Side-chain replacements in a minibinder against hydrogenase maturation protease

Target, hydrogenase maturation protease: MGCVNGMIKAIGIGNRLMMDDGIAIEILENLKNNLESMGIQVIIGETDFQSCFHQLKEDDFVIILDAAYSGKAAGSIHLYNLEEVITTYGETGFQHDMSIFDLMRLYSNPLRGCLIGIEAAEAGFGCELSEALKGVFNEICLEVERIICEKVRWFSGYVK

Starting minibinder: SMTEEEAANLLKDAYRRLGLEPPEASRREILEMMLEKLRKYKNPKHREMREVVIEVVKEALRRS

Backbone model:
Amino acid sequence: MGCVNGMIKAIGIGNRLMMDDGIAIEILENLKNNLESMGIQVIIGETDFQSCFHQLKEDDFVIILDAAYSGKAAGSIHLYNLEEVITTYGETGFQHDMSIFDLMRLYSNPLRGCLIGIEAAEAGFGCELSEALKGVFNEICLEVERIICEKVRWFSGYVK
Amino acid sequence: SMTEEEAANLLKDAYRRLGLEPPEASRREILEMMLEKLRKYKNPKHREMREVVIEVVKEALRRS
């Protein structure tokens, strides 16, 4: 049996100066203490995708949070396996997923994990969430935490 | 807490996404708009971030 050194890493990407584009970062900062207590490394990536990927190891399970711009109801949550996203990129509606997914393709092979997209209401210049996302923020955090906990159980069972 | 380098990167990304290409005058107008908007925020939750970003914008204006 090989060395099992993989960790679960939750990465939030987006620009907090562009209103709802910061939703993933706001969620992870809210959940940070809980997630770290579960052994999850929280990475606030913002727009520095290359630095984020230098922290990843082949055995990691990577959970990426990002804003979505697909025309669905604000605050709705979309869940994709990373393999699915990499092979069908461009159909997901994520505005800055080109650069992060280009880097994922470059490092390619065995990144396991998922993408959690949170539908944005507004992404203009501003350092606060839209009123729409503020109104459902706690609900989004609870659902994202529930999803992450399920992935932790799956990953723990798989590698142990 | 946000560093000045992180703030500068976020401002560059915001500038690009606002759809503006930089001739110098247009850049100054965007930076002034950003500064004015940031100064109007009162929410204490993001005060530290806003203060760092404000200083980066002010430095960029001094150099232009």

Every structure and binding outcome described here is a computational prediction, not a measurement.

If L10I/R17I is engineered into the starting binder, our first baseline, the target is predicted to find it a far looser partner. Both replacements fall in helix 1. In the baseline, Leu10 lies against the target's Asn15, Leu17, Glu46 and Thr47 and hydrogen-bonds to Asn15 through its backbone, while Arg17 rests on target Met18 and forms a salt bridge with Asp21. The variant has no reliable placement. Isoleucine cannot supply that salt bridge and crowds a helical backbone more than leucine does, so either replacement could be responsible.

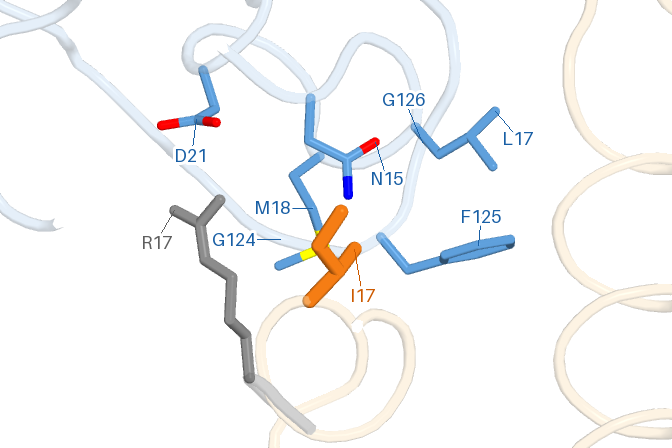
R17I laid onto the earlier design's pose near target Met18 and Asp21, with the old side chain gray, the new one orange and target residues blue. Here and below, any dashes link polar atoms that lie close in one sampled model; some don't hold up in repeat predictions, and the text doesn't count them.

Due to N43F, the modelled interaction is severely undermined. Asn43, in the binder loop between helices 2 and 3, hydrogen-bonds to target Glu128. With phenylalanine there, no dependable complex emerges. A bulky ring with no hydrogen-bond donor is probably a poor neighbor for this carboxylate.

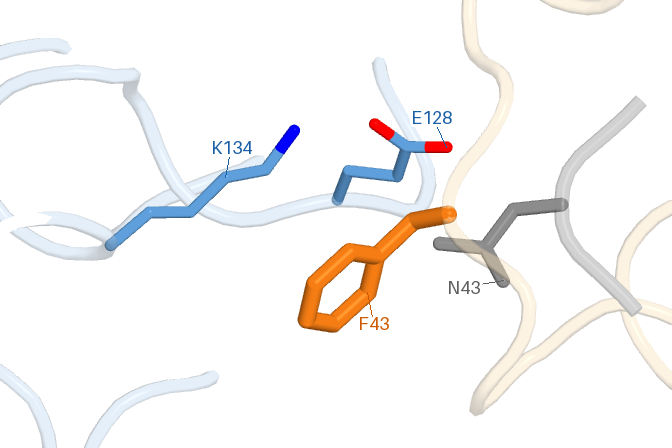
N43F with target Glu128 and Lys134.

D13E/V53A renders the binder about as sticky toward the target as before, by prediction. Asp13 in helix 1 hydrogen-bonds to target Asn15, and Val53 in helix 3 touches target Leu17; neither new side chain keeps a steady contact. The binder shifts, so that its Leu10 leaves Asn15 and Leu17 while its Tyr15 meets target Met18 and Gly124 and hydrogen-bonds to the backbone of Phe125. These gains may offset the losses. The baseline stays.

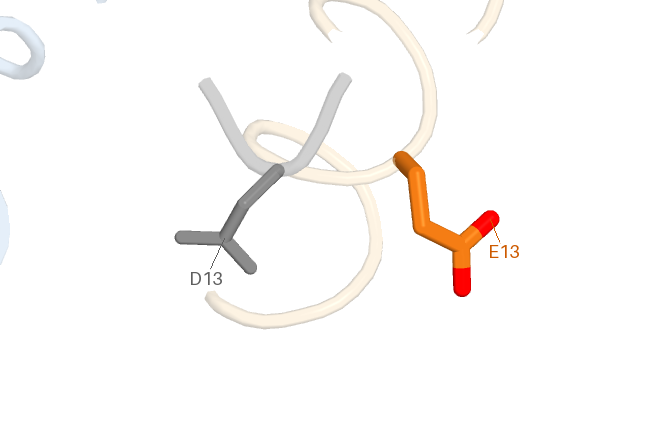
D13E, with the old binder laid onto the new pose and no target residue close enough to be drawn.

If we introduce A14G/Y41F, we can expect looser binding. Ala14 in helix 1 sits against the target's Met18 and Phe125. Tyr41, in the binder loop, lies along target Gly126, Cys127 and Glu128 and hydrogen-bonds to the Cys127 backbone. The variant cannot be positioned with confidence. Glycine removes a small hydrophobic contact and tends to destabilize helices, and phenylalanine lacks the tyrosine hydroxyl, so both are plausible contributors.

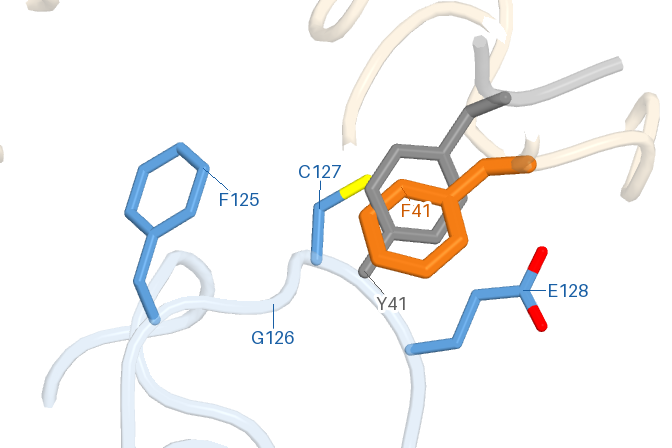
Y41F beside target Phe125, Gly126, Cys127 and Glu128.

Once N9L/A14R is made, the computed interaction is greatly weakened. Binder Asn9, in helix 1, only grazes target Thr47, whereas Ala14 is tucked against Met18 and Phe125. No trustworthy pose is found. The likelier cause is a long, charged arginine in a hydrophobic space suited to a methyl group, although the pair does not separate the effects.

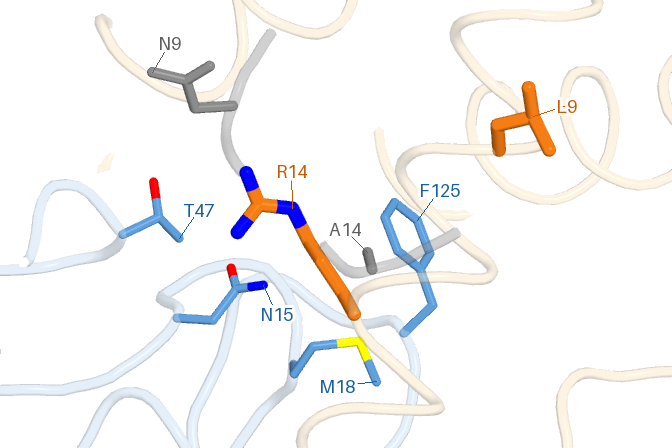
A14R and N9L with target Asn15, Met18, Thr47 and Phe125.

Y41N is a predicted gain for binding. The binder loop gives up the tyrosine's contacts along target Gly126 to Glu128, including the bond to the Cys127 backbone, and Asn41 instead hydrogen-bonds to Glu128. Elsewhere, binder Arg17 gains a hydrogen bond to target Tyr69, and binder His46 gains one to target Glu26. A compact, neutral amide seems to suit the acidic Glu128 and may let neighboring residues settle better. This variant becomes the baseline.

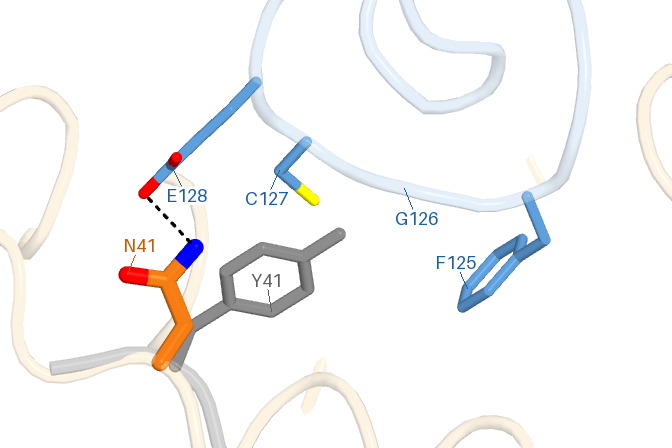
Y41N beside target Phe125, Gly126, Cys127 and Glu128.

If M2E/L11Y is built into this baseline, the target is expected to hold it much more loosely. Met2, at the binder's N-terminus, brushes target Glu46, and Leu11 in helix 1 fits against the target's Leu17 and Phe125. The variant's placement is too uncertain to read. Tyrosine may be too large and polar for that hydrophobic site, and the new glutamate could be repelled by Glu46.

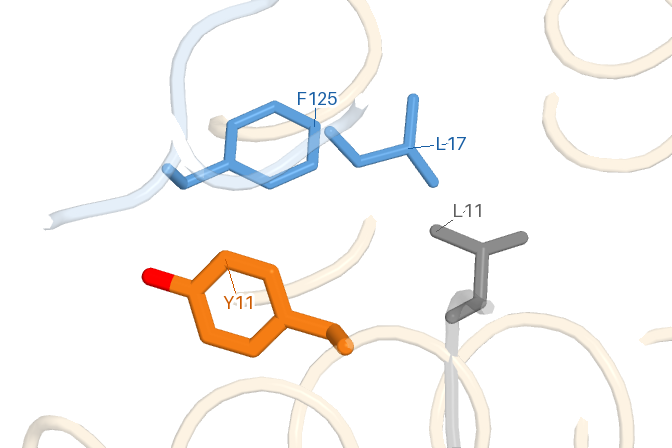
L11Y with target Leu17 and Phe125.

Due to D13L/H46K, the predicted interaction is badly undermined. Both original binder residues make hydrogen bonds: Asp13 to target Asn15, and the loop residue His46 to target Glu26. The variant yields no convincing complex. Leucine cannot hydrogen-bond through its side chain, and lysine, despite a suitable charge, may not reproduce the histidine's geometry. D13E/V53A lost the Asp13 bond without a net penalty, so that loss alone may not explain this result.

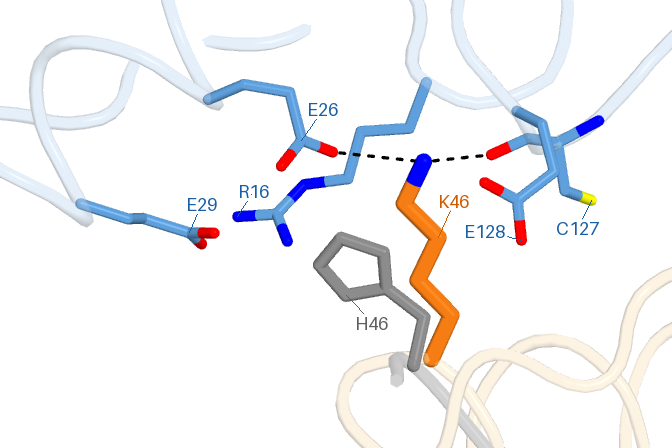
H46K with target Arg16, Glu26, Glu29, Cys127 and Glu128.

N9R leaves the binder's modelled stickiness toward the target essentially unchanged. Asn9 has no steady contact in this baseline, and the longer arginine just reaches the target's Thr47 and Asp48. It forms no salt bridge with Asp48, which may be why the added charge achieves so little. The replacement is not kept in this step.

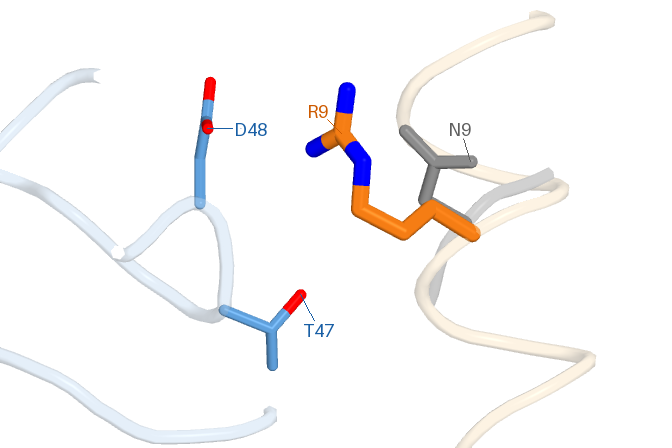
N9R near target Thr47 and Asp48.

If we introduce K37Q/N41D, the prediction is looser binding. In binder helix 2, Gln37 still lies against target Phe125, as Lys37 does. Asp41 touches target Cys127 and Glu128, but the asparagine's hydrogen bond gives way to a close approach between negative charges. The pose shifts, with binder Leu10 leaving Asn15 and Leu17 and binder Tyr15 engaging Met18, Gly124 and the Phe125 backbone. Repulsion from Glu128 is a reasonable explanation, though a cost from K37Q cannot be excluded.

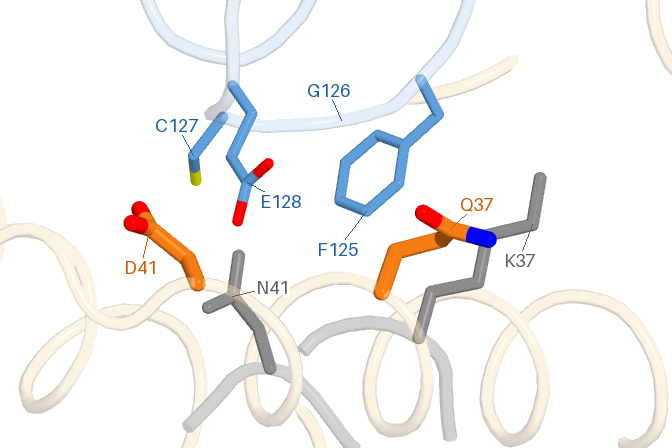
N41D and K37Q with target Phe125, Gly126, Cys127 and Glu128.

Once L11I is made, the interaction is computed to be weaker. Leu11 spans the target's Leu17 and Phe125, but isoleucine reaches only Phe125. Binder Leu10 again loses Asn15 and Leu17, and binder Tyr15 again picks up Met18, Gly124 and the Phe125 backbone, this time without making up the difference. The two side chains are isomers, so shape apparently matters here as well as hydrophobicity.

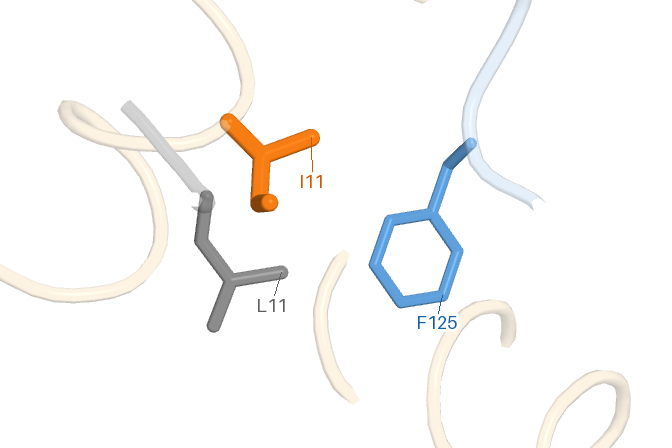
L11I with target Phe125, the old binder laid onto the new pose.

M2Q/K37I is a large predicted loss for binding. Binder Met2 has only a glancing contact with target Glu46, while Lys37 lies against target Phe125. The variant finds no well-defined position. Lysine's flexible hydrocarbon stem may follow the aromatic ring in a way that short, branched isoleucine cannot, but the effect of M2Q is not separated out.

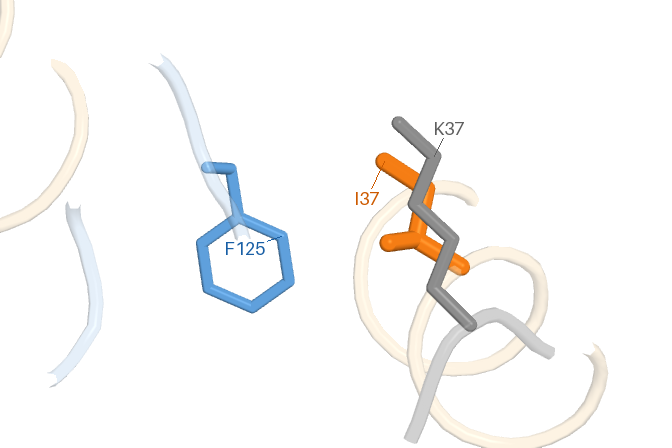
K37I with target Phe125.

If M2Y/L10P is engineered into the binder, the target should, by prediction, find it a far looser partner. Besides the marginal Met2 contact, this alters binder Leu10, which touches the target's Asn15, Leu17 and Glu46 and makes a backbone hydrogen bond to Asn15. No credible pose results. Proline lacks an amide hydrogen and kinks helices, so distortion of helix 1 is the leading suspect.

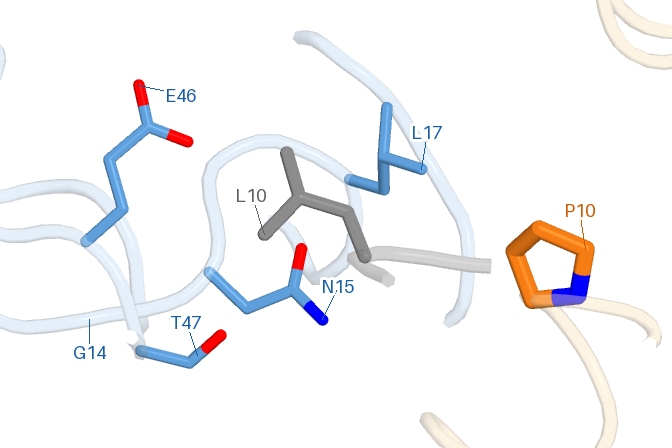
L10P laid onto the earlier design's pose, with target Gly14, Asn15, Leu17, Glu46 and Thr47.

Due to E6K/K12D, the modelled interaction is reinforced. Neither original residue, both in binder helix 1, has a steady target contact. Lys6 now forms a salt bridge with target Glu46, while Asp12 stays out of the interface. The gain comes despite losing a salt bridge from binder Arg16 to target Asp97 and the hydrogen bond from binder Arg17 to Tyr69. Reversing the charge near Glu46 is the visible explanation, although K12D may contribute indirectly. Both replacements enter the baseline.

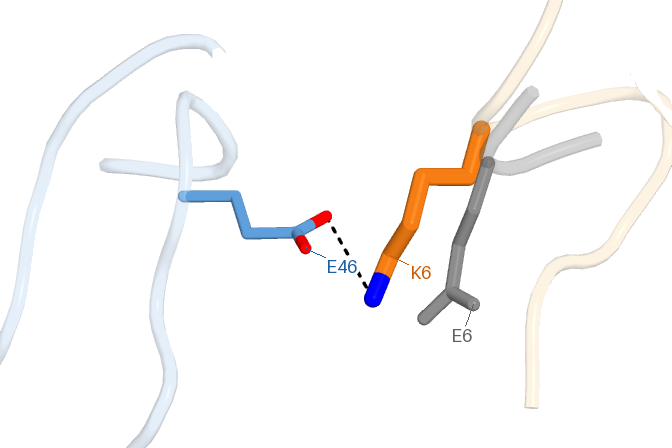
E6K with target Glu46.

N9R/E21Q renders the binder stickier toward the target in the prediction. Arg9 once more only skims target Thr47 and Asp48, and binder position 21, at the end of helix 1, has no steady contact as either glutamate or glutamine. The contacts do not explain the gain. Both replacements make the binder less negative, which may suit an acidic target surface. N9R alone was neutral on an earlier baseline, hinting at a role for E21Q or for the changed background. The pair is carried forward.

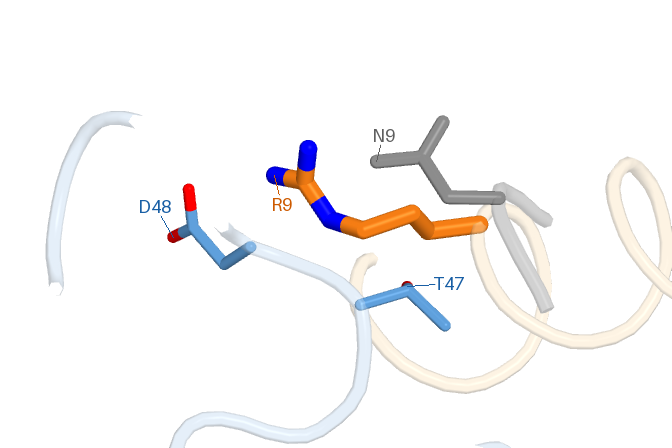
N9R with target Thr47 and Asp48.

If we introduce K6T/M34L, we can expect much looser binding. Thr6 retains only a faint contact with target Glu46 in place of the salt bridge. Leu34 in helix 2 touches target Phe125, as Met34 does, but binder Leu11, Lys37 and Leu38 all lose their packing against that residue. New hydrogen bonds from binder Arg9 to Thr47 and from Lys37 to the Phe125 backbone, along with a contact from binder Leu18 to Gly124, do not compensate. The lost charge pair and the disturbed hydrophobic cluster could both matter.

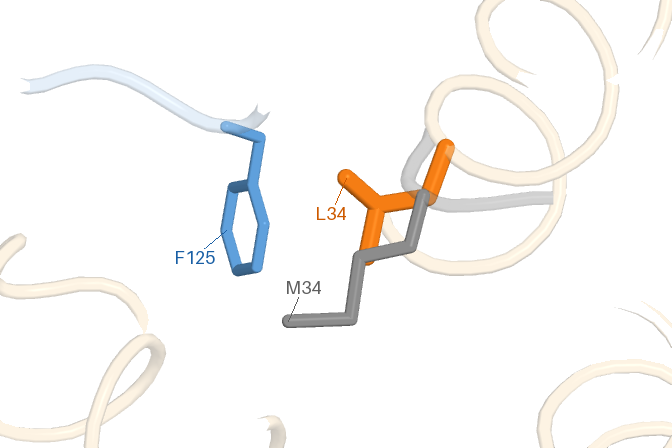
M34L with target Phe125.

Once K37R is made, the predicted interaction is weakened. Binder Arg37 keeps the lysine's contact with target Phe125 and adds a hydrogen bond to its backbone, so the contacts do not account for the decline. The broader guanidinium group may fit less comfortably, and an extra hydrogen bond evidently need not improve a design.

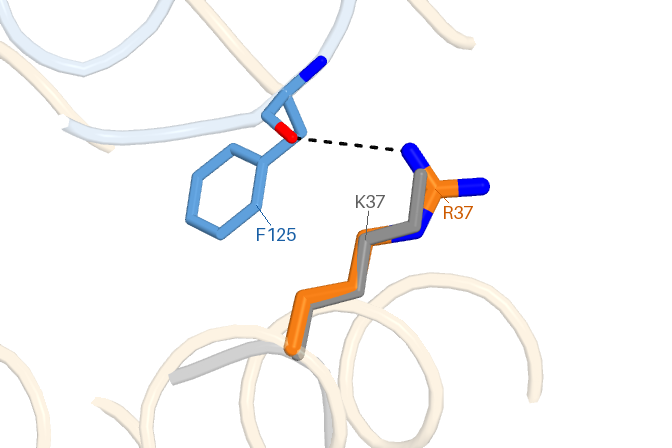
K37R with target Phe125.

K45N is a heavy loss for computed binding. Lys45, in the binder loop, forms a salt bridge with Glu26 on a target helix. With asparagine, which is shorter and uncharged, the binder cannot be docked reliably. As this is the only replacement, the result suggests that the salt bridge is an important anchor.

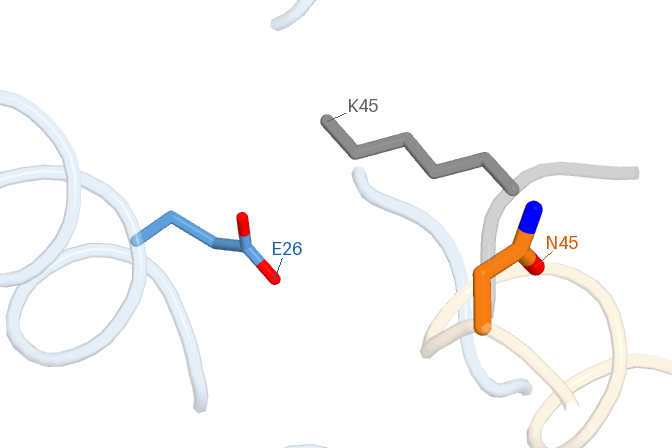
K45N laid onto the earlier design's pose, with target Glu26.

If L20I/P22M is engineered into the baseline, the target is predicted to find it a tighter partner. Binder positions 20 and 22, where helix 1 runs into a loop, make no steady target contact before or after. Between them, however, Gln21 now hydrogen-bonds to the backbone of target Ala123. The benefit may come from reshaping this turn, perhaps by removing the proline's constraint, though neither replacement is tested alone. Both are kept.

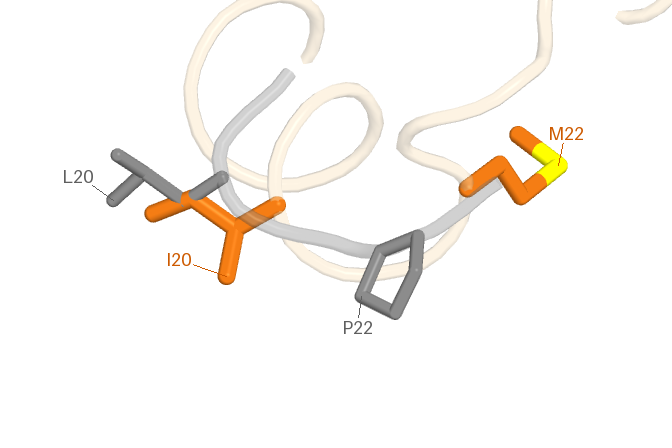
L20I and P22M, with no target residue close enough to be drawn.

This last variant is the best overall. It carries E6K/N9R/K12D/L20I/E21Q/P22M/Y41N, has a confidently modelled interface, and is predicted to bind far better than the starting design.

Final minibinder: SMTEEKAARLLDDAYRRLGIQMPEASRREILEMMLEKLRKNKNPKHREMREVVIEVVKEALRRS

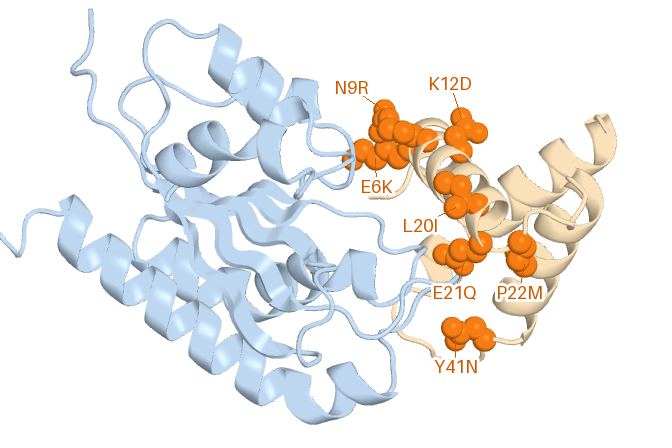
The whole final complex, with the target pale blue, the binder pale orange and the side chains that differ from the start as orange spheres.

The predictions favor a binder that encloses the target's Phe125 and covers its Leu17 and Met18 with well-fitted side chains. Binder Leu11, Ala14, Leu18, Met33, Met34, Lys37 and Leu38 surround Phe125, while Leu10, Leu11 and Val53 meet Leu17, and Met49 and Arg50 rest against Cys127. Leucine is preferred over isoleucine at position 11, and lysine over arginine at 37. Paired replacements also argue, less directly, for keeping leucine at 10, alanine at 14 and methionine at 34.

Around that center, the predictions favor positive charges and hydrogen-bond donors facing the target's acidic residues: binder Lys45 and His46 at Glu26, Asn41 and Asn43 at Glu128, and Arg17 at Asp21. Binder Asp13 and the Leu10 backbone hold target Asn15, and a neutral Gln21 reaches the Ala123 backbone. Lysine at binder position 6, near target Glu46, also appears helpful, although its salt bridge is not among the final model's contacts.

The predictions disfavor shortening and neutralizing binder Lys45 or placing an aromatic ring at 43. With less certainty, they also disfavor a negative charge beside target Glu128, proline within helix 1, and bulky side chains at binder positions 11 and 14. Even conservative replacements around target Phe125 can cost predicted affinity, whereas the gains come from the loops and the edges of the interface.